Client: How does my starting design, a 74-residue minibinder, sit on its target, a transglutaminase-like domain-containing protein from the Patescibacteria group?

Target sequence: MISEAVETFVQIRNIPYQLGVKGVPDEILKTGRGNCTSKHLLLGRWLGEMGYKNVAIGSVQFDWEQLPIPVKYLKLLGPDTMDQHSFLLIDGYPVDATWDSGMKRYGFPVFDWDGVGATGIGVKPVGEIQTYELNYLLARVYAGGYIDIMRKIIRGPKKTPFNDAVNAWLGRNL

Starting binder: MAKKRKSLEEFLEEFAKEVRELLEELRRKRREAGSSDGSKERRIERELKKKREEDFLKSFDILYEIFLEELKRQ

Co-folded model of the target and the binder:
């Protein structure tokens, strides 16, 4: 169990990170790319199947300015640089597989996990950590896709210059 | 901590609020343009039905792939 769990963590962690992809686990299966939400929904599912009992999703606000992203891209966010970050909580310990090994060279916190304890959290938390059951967050992410369709039709296509620039910088354009 | 585990009811209330706000925005934009055309509403209905169908097929495809993998192990 523990060695399989550690191997699974490494497998999920090393899925290339990409901004703006869908947060559902099947996005990983389709595209080979993930964000913090899809990675942790998939990792949480697989760890639960291996026998981990107290698996939840933690979510916390963070500031993009605190990550090692060149200032020229940070300027594309405009005045509000805050966002939400998801990670696993296993027995209350954070287990964060967000940043893939290829991002280590840029200074992102790429973690190792021993299958038992905490990693760190991949961002500097701002405020209180919120906790979700896996199925609840999965339902929210799928429902969000319906909202996104309505927004696109009502407001027009969303421009994402920050996501586009960072993805290009990381070599993650699809 | 009970507050940190959001309920299904709270999720549904948040979802309904977002839908109502978007529909109000659509109606406001239609009034401002002087249009009585319901084409955006019909497009929304069509695209949401399409997404519902896509979500179902993705779940089926995942189960089918698992089944094929198990057969190969025989």
């Amino acid at each position: 169990m523990i060695s399989e769990a550690v191997e699974t963590f490494v497998q999920i962690r090393n899925i290339p990170y990409q901004l703006g992809v869908k947060g559902v686990p099947d996005e990983i299966l389709k595209t080979g790319r993930g964000n913090c939400t899809s990675k942790h929904l998939l990792l949480g599912r697989w760890l639960g199947e291996m026998g981990y009992k107290n698996v939840a999703i933690g979510s916390v606000q963070f500031d993009w300015e605190q990550l090692p992203i060149p200032v020229k891209y940070l300027k594309l966010l405009g005045p509000d640089t805050m966002d939400q970050h998801s990670f696993l909580l296993i027995d209350g310990y954070p287990v964060d597989a967000t940043w893939d090994s290829g991002m280590k060279r840029y200074g992102f916190p790429v973690f190792d996990w021993d299958g038992v304890g905490a990693t760190g959290i991949g961002v500097k938390p701002v405020g209180e950590i919120q906790t979700y059951e896996l199925n609840y967050l999965l339902a929210r992410v799928y429902a969000g896709g319906y909202i996104d369709i309505m927004r696109k039709i009502i407001r027009g296509p969303k421009k994402t210059p920050f996501n586009d620039a960072v993805n290009a910088w990381l070599g993650r354009n699809l | 901590m009970a507050k940190k585990r959001k309920s299904l009811e709270e999720f549904l209330e948040e979802f309904a609020k977002e839908v109502r706000e978007l529909l109000e925005e659509l109606r406001r934009k239609r009034r401002e343009a002087g249009s009585s055309d319901g084409s955006k509403e019909r497009r929304i209905e069509r695209e949401l039905k399409k997404k519902r169908e896509e979500d179902f097929l993705k779940s089926f495809d995942i189960l089918y792939e698992i089944f094929l993998e198990e057969l190969k192990r025989q």

Consultant: Its first two helices lie against the target's helical stretch from Tyr142 to Arg155, with salt bridges from the first helix to target Arg140, Arg151 and Arg155. All structures and binding changes here are computed predictions, not measurements.

Client: Might binder mutations Leu22→Gln and Lys29→Arg be expected to weaken binding?

Consultant: Yes, much poorer binding is expected, with no reliable pose. Leu22 nestles among target Ile147, Met150, Arg151 and Ile154, while Lys29 hydrogen-bonds to Ile154's backbone. Polar glutamine probably suits that greasy patch poorly, though either mutation could be responsible.

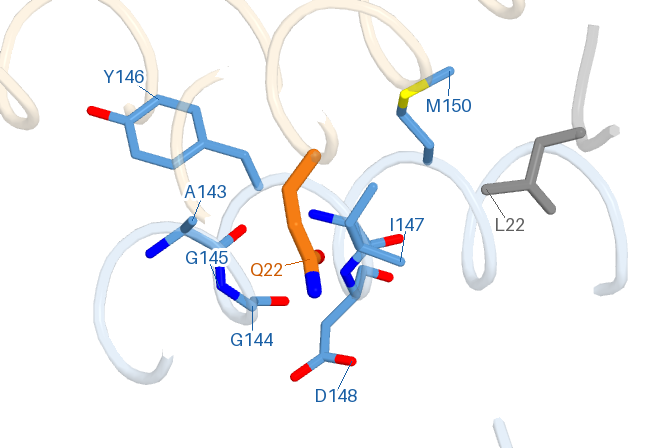
Leu22→Gln overlaid on the earlier pose near Ile147 and Met150, with the old side chain gray, the new orange and target residues blue. In every panel, a dashed line is a polar contact in that particular model; the text goes by what most predictions agree on, which may be fewer bonds.

Client: Would Lys6→Glu with Phe11→Leu count as affinity-maturing?

Consultant: Yes, predicted affinity rises, making this the parent sequence. Lys6 sits near the like-charged target Arg140; glutamate forms a salt bridge there and packs against Tyr132 and Tyr136. Leu11 keeps phenylalanine's contact with Arg140 but loses Ala143. Charge reversal plausibly helps, but neither mutation appears alone.

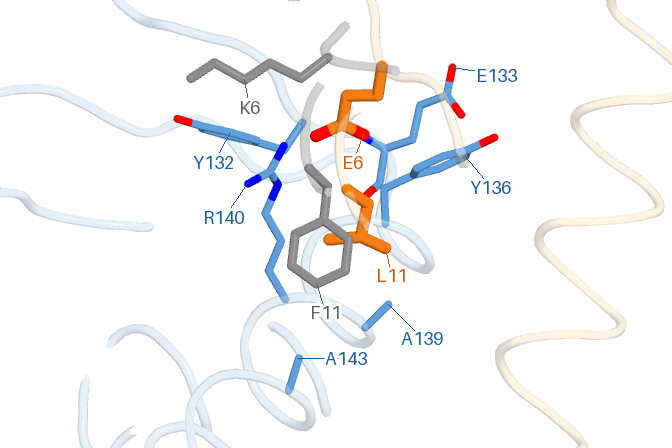
Lys6→Glu and Phe11→Leu beside target Tyr132, Tyr136 and Arg140.

Client: Are Phe15→Met and Glu18→Arg worth keeping?

Consultant: No, predicted binding falls sharply and the placement becomes uncertain. Phe15 covers target Ala143, Tyr146 and Ile147, and Glu18 pairs with Arg151. The pair removes an aromatic ring and probably turns attraction into repulsion.

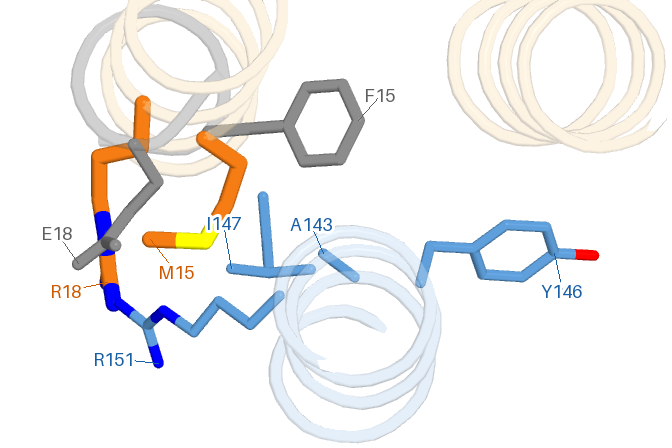
Phe15→Met and Glu18→Arg with target Tyr146, Ile147 and Arg151.

Client: Might Leu48→Val bind more poorly?

Consultant: Yes, far more poorly in the prediction, with no dependable pose. From the second helix, Leu48 reaches target Tyr146, Ile149 and Met150. Valine is also hydrophobic, so leucine's length and shape seem to matter.

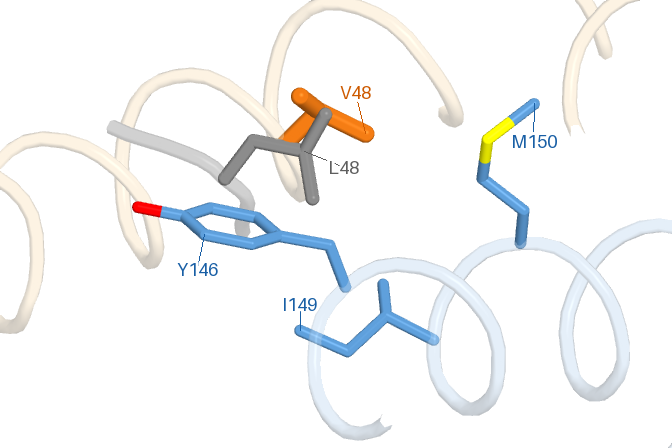
Leu48→Val facing target Tyr146, Ile149 and Met150.

Client: Would Leu22→Phe plus Arg52→Val mature affinity?

Consultant: No, modelled affinity erodes badly and no clear pose emerges. Phenylalanine may crowd leucine's site by target Met150, Arg151 and Ile154. Replacing Arg52, which has a backbone hydrogen bond with target Tyr146, could also contribute.

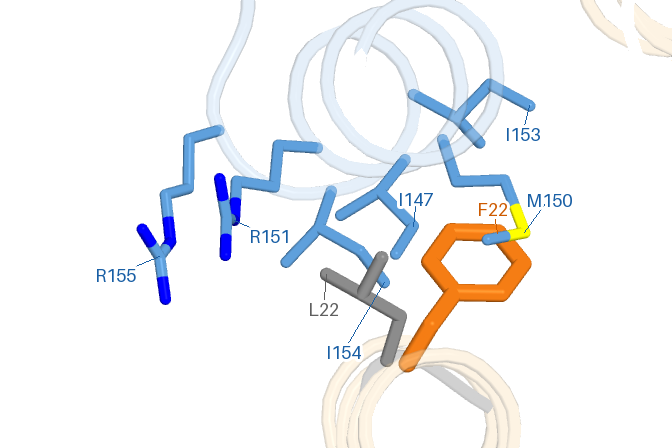
Leu22→Phe near target Met150, Arg151 and Ile154.

Client: Should I adopt Ser7→Asn and Glu25→Gln?

Consultant: No, binding is predicted to decline steeply, leaving the pose unresolved. Ser7 only grazes target Tyr136, whereas Glu25 lies against Ile154 and forms a salt bridge with Arg155. Losing that charge is the likelier cause, though unproven.

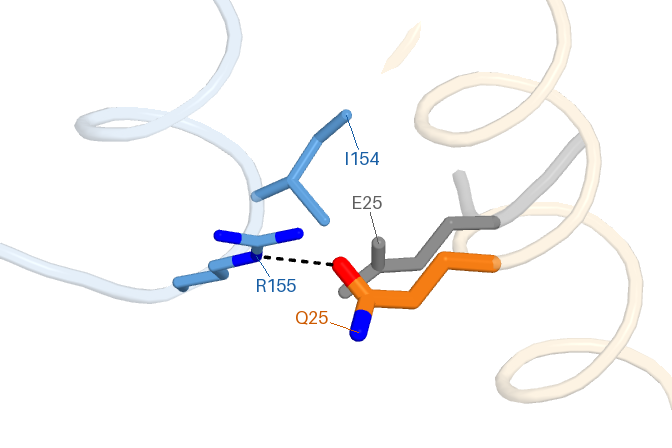
Glu25→Gln beside target Ile154 and Arg155.

Client: Is poorer binding expected from Lys40→Gln?

Consultant: Yes, poorer binding is expected. Lys40 rests on target Ile153; glutamine instead hydrogen-bonds to its backbone, while binder Glu69 loses touch with target Tyr136. The new bond apparently does not make up for the lost packing.

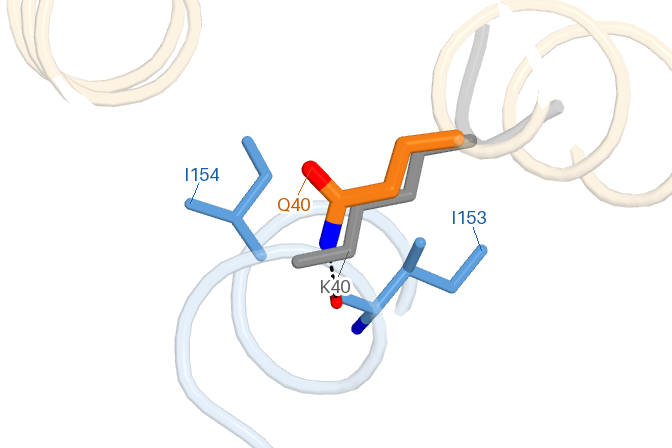
Lys40→Gln near target Ile153 and Ile154.

Client: Are Lys40→Ala and Glu65→Gln affinity-maturing?

Consultant: No, computed affinity drops greatly. Alanine scarcely reaches target Ile153, and Gln65 gives up glutamate's contact with Asn135. Binder Leu23 also leaves target Met150, and Arg52 and Asp55 lose their hydrogen bonds with target Tyr146. Position 40 may need lysine's long chain, but the second mutation clouds this.

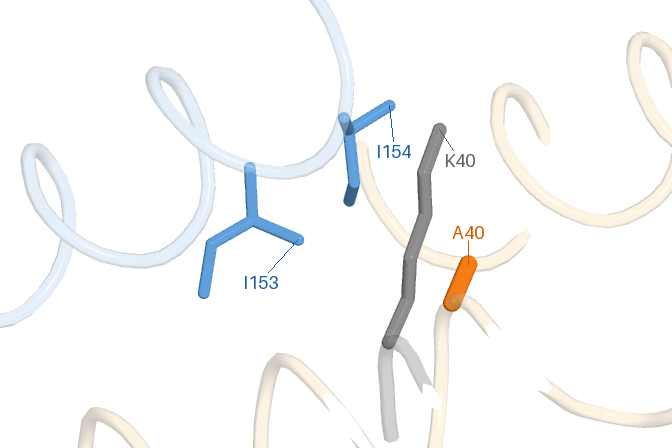
Lys40→Ala near target Ile153 and Ile154.

Client: Would Arg43→Glu be worth keeping?

Consultant: Not especially; predicted binding barely changes, so the parent sequence stays. Either residue packs against target Ile153, suggesting charge matters little here. Binder Glu65 and Glu69 lose their contacts with target Asn135 and Tyr136 at little apparent cost.

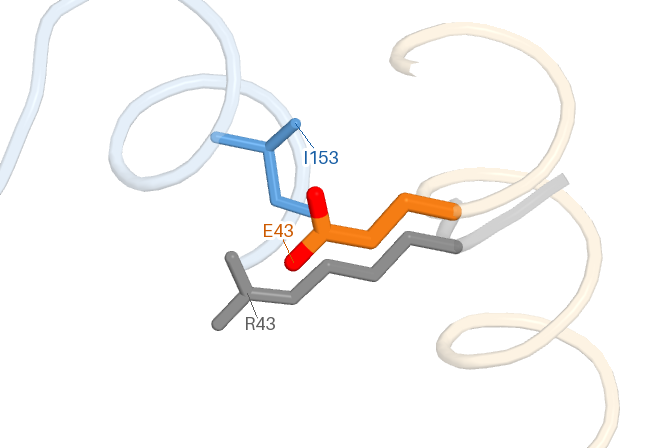
Arg43→Glu against target Ile153.

Client: Might Ser59→Met weaken binding?

Consultant: Yes, it is expected to weaken it greatly. This loop serine has no consistent target contact. Methionine reaches target Tyr142 and Ala143, but binder Leu48 loses Ile149 and Met150, and Lys40 loses Ile153. The new packing seems to pull the second helix out of place.

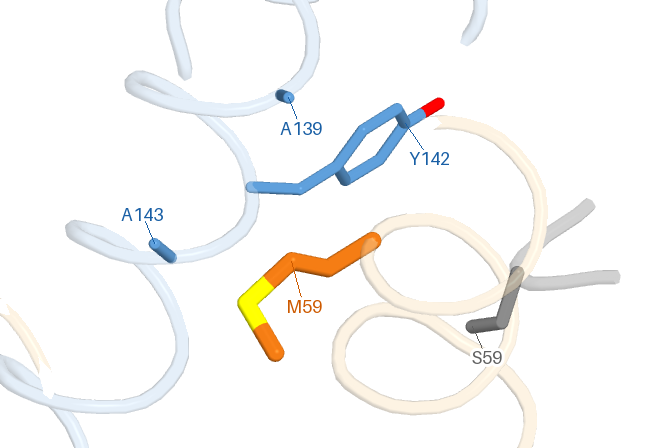
Ser59→Met by target Tyr142 and Ala143, with the old binder overlaid on the new pose.

Client: Would Leu48→Met with Asp55→Ile mature affinity?

Consultant: No, predicted affinity collapses, with no trustworthy pose. Flexible methionine may fit leucine's site on target Tyr146, Ile149 and Met150 less well. Isoleucine also cannot reproduce Asp55's side-chain hydrogen bonding at target Tyr146. Their effects cannot be separated.

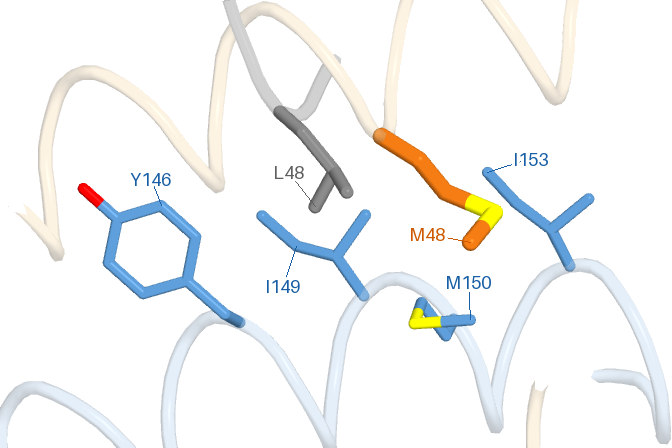
Leu48→Met overlaid on the earlier pose near target Tyr146, Ile149 and Met150.

Client: Are Glu18→Ile and Arg43→Tyr worth adopting?

Consultant: No, modelled binding is much worse, without a settled pose. Isoleucine might still touch target Ile147 but cannot pair with Arg151. Since position 43, beside target Ile153, tolerates glutamate, I suspect the lost salt bridge, although tyrosine's bulk could also hurt.

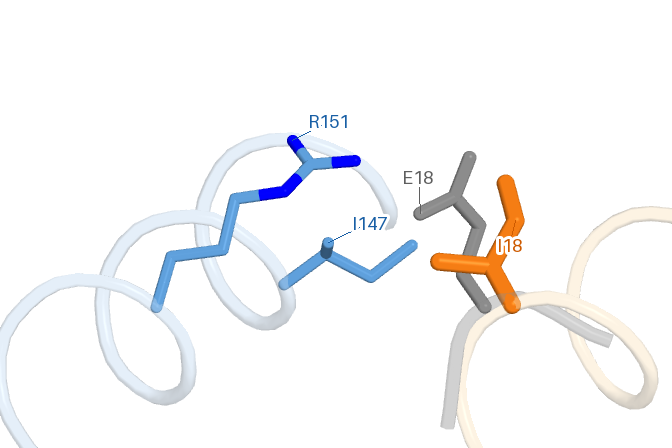
Glu18→Ile near target Ile147 and Arg151.

Client: Might Asp55→Leu alone bind more poorly?

Consultant: Yes, a large loss is predicted. Aspartate touches target Tyr142 and hydrogen-bonds to Tyr146; leucine packs on Tyr146 and Ile149 instead. Binder Lys40 and Arg43 come away from target Ile153, and Ile44 from Ile154. A greasy residue in this loop seems to shift the second helix.

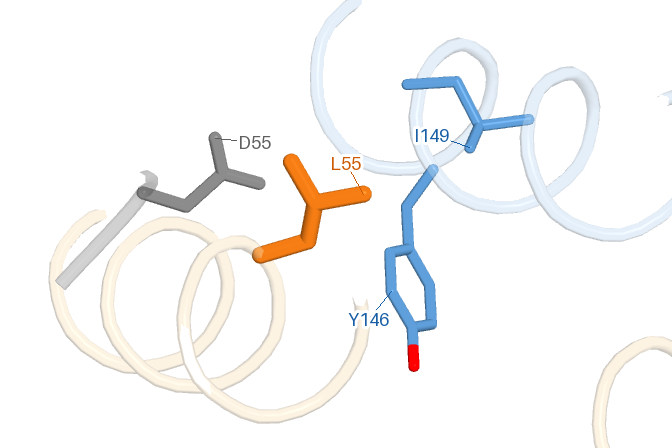
Asp55→Leu by target Tyr146 and Ile149, with the old binder overlaid on the new pose.

Client: Would Arg5→His be affinity-maturing?

Consultant: No, predicted affinity stays about flat, and the parent sequence stands. Neither residue makes lasting contact with the target from this N-terminal loop.

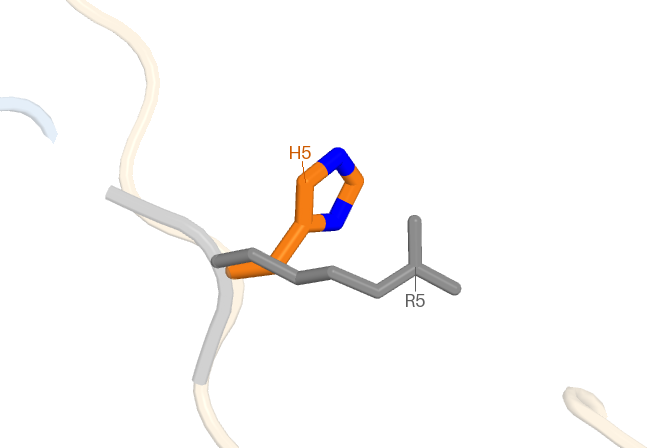
Arg5→His, with no target residue close enough to draw.

Client: Should I keep Leu11→Ala and Leu23→Glu?

Consultant: No, computed binding deteriorates severely and the pose is uncertain. Alanine shortens the side chain resting on target Arg140, while glutamate puts charge where Leu23 meets Met150. Either could undermine the first helix's packing.

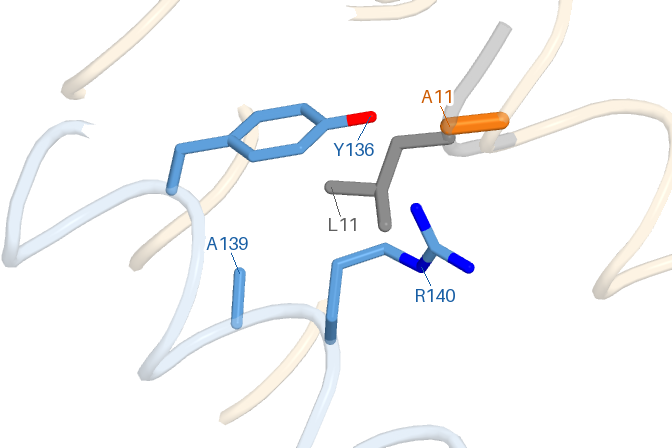
Leu11→Ala near target Tyr136, Ala139 and Arg140.

Client: Might Phe60→Ser be expected to bind more poorly?

Consultant: No; it should bind much better in the model, and becomes the parent sequence. Phe60, in the third helix, has no stable target contact. Serine hydrogen-bonds with target Tyr146 through both backbone and side chain, while binder Arg52 and Asp55 lose their bonds to it, and Lys58 its salt bridge with target Asp26. Binder Glu6 and Leu11 gain contacts with target Tyr136, and Leu22 with Ile147. The small polar residue may let the binder seat better.

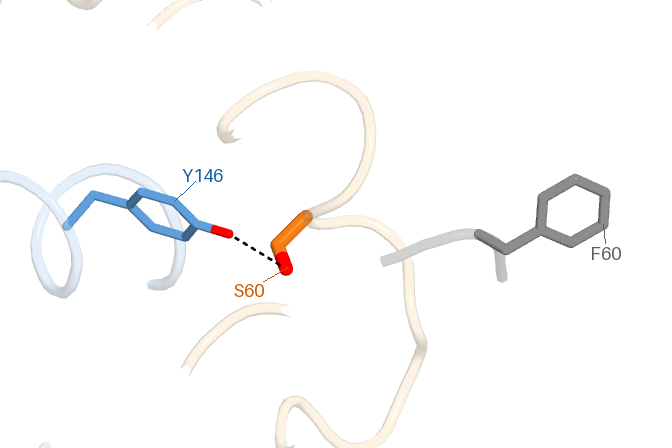
Phe60→Ser at target Tyr146, with the old binder overlaid on the new pose.

Client: Would Glu47→Thr with Glu54→Asp mature affinity?

Consultant: No, predicted affinity is roughly unchanged, so neither is kept. Position 47 moves from target Ile153 to Ile149. The shorter Asp54 loses the salt bridge with target Lys30 and only brushes Asp26, and binder Lys29 loses its bond to target Ile154. These edge contacts appear negotiable.

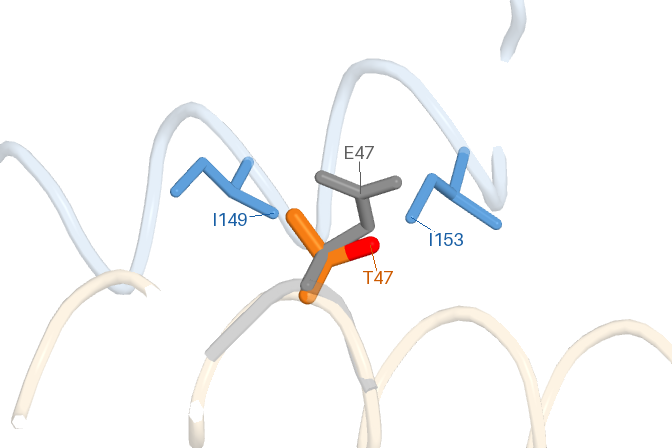
Glu47→Thr near target Ile149 and Ile153.

Client: Is Phe67→Leu worth keeping?

Consultant: No, predicted binding declines. Phe67 packs on target Met150, whereas leucine touches Tyr146, and binder Ile44 and Leu48 also lose Met150. The ring probably holds that hydrophobic cluster together.

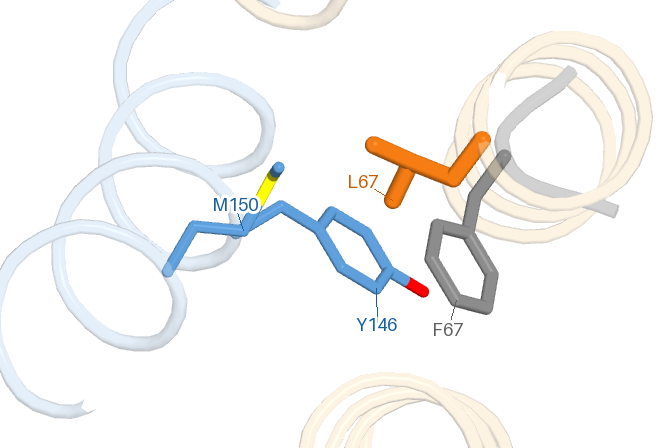
Phe67→Leu near target Tyr146 and Met150.

Client: Which design is best overall, and what does this target want?

Consultant: The best carries Lys6→Glu, Phe11→Leu and Phe60→Ser, with a confidently modelled interface and far better predicted binding than the start.

Final binder: MAKKRESLEELLEEFAKEVRELLEELRRKRREAGSSDGSKERRIERELKKKREEDFLKSSDILYEIFLEELKRQ

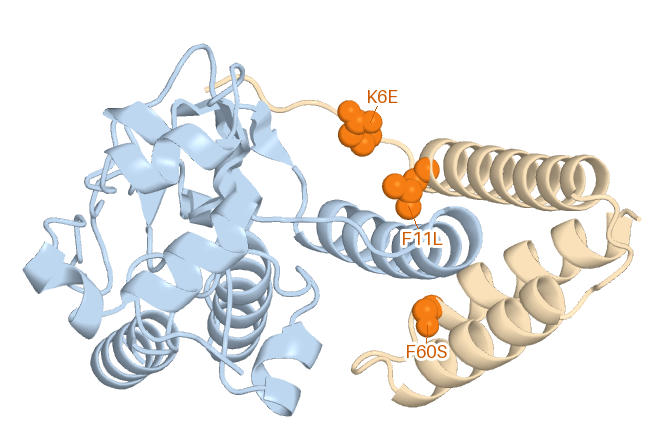
The final complex, target pale blue and binder pale orange, with side chains that differ from the start as orange spheres.

Consultant: The predictions favor close hydrophobic packing on target Tyr146, Ile147, Ile149, Met150 and Ile154. Binder Leu48 and Phe67 have the most direct support, with Phe15, Leu22 and Leu23 implicated only through paired mutations. Lysine suits binder position 40 against target Ile153, and small, polar Ser60 suits target Tyr146.

Acidic residues also appear favored opposite the target's arginines: binder Glu6 and Glu14 at Arg140, Glu18 at Arg151 and Glu25 at Arg155, though none is tested alone. Binder positions 5, 43, 47 and 54 accept some variation. The predictions argue against shrinking the hydrophobic core or making it polar, removing those acidic partners, and placing greasy side chains at binder loop positions 55 and 59, where new contacts come at the expense of the second helix.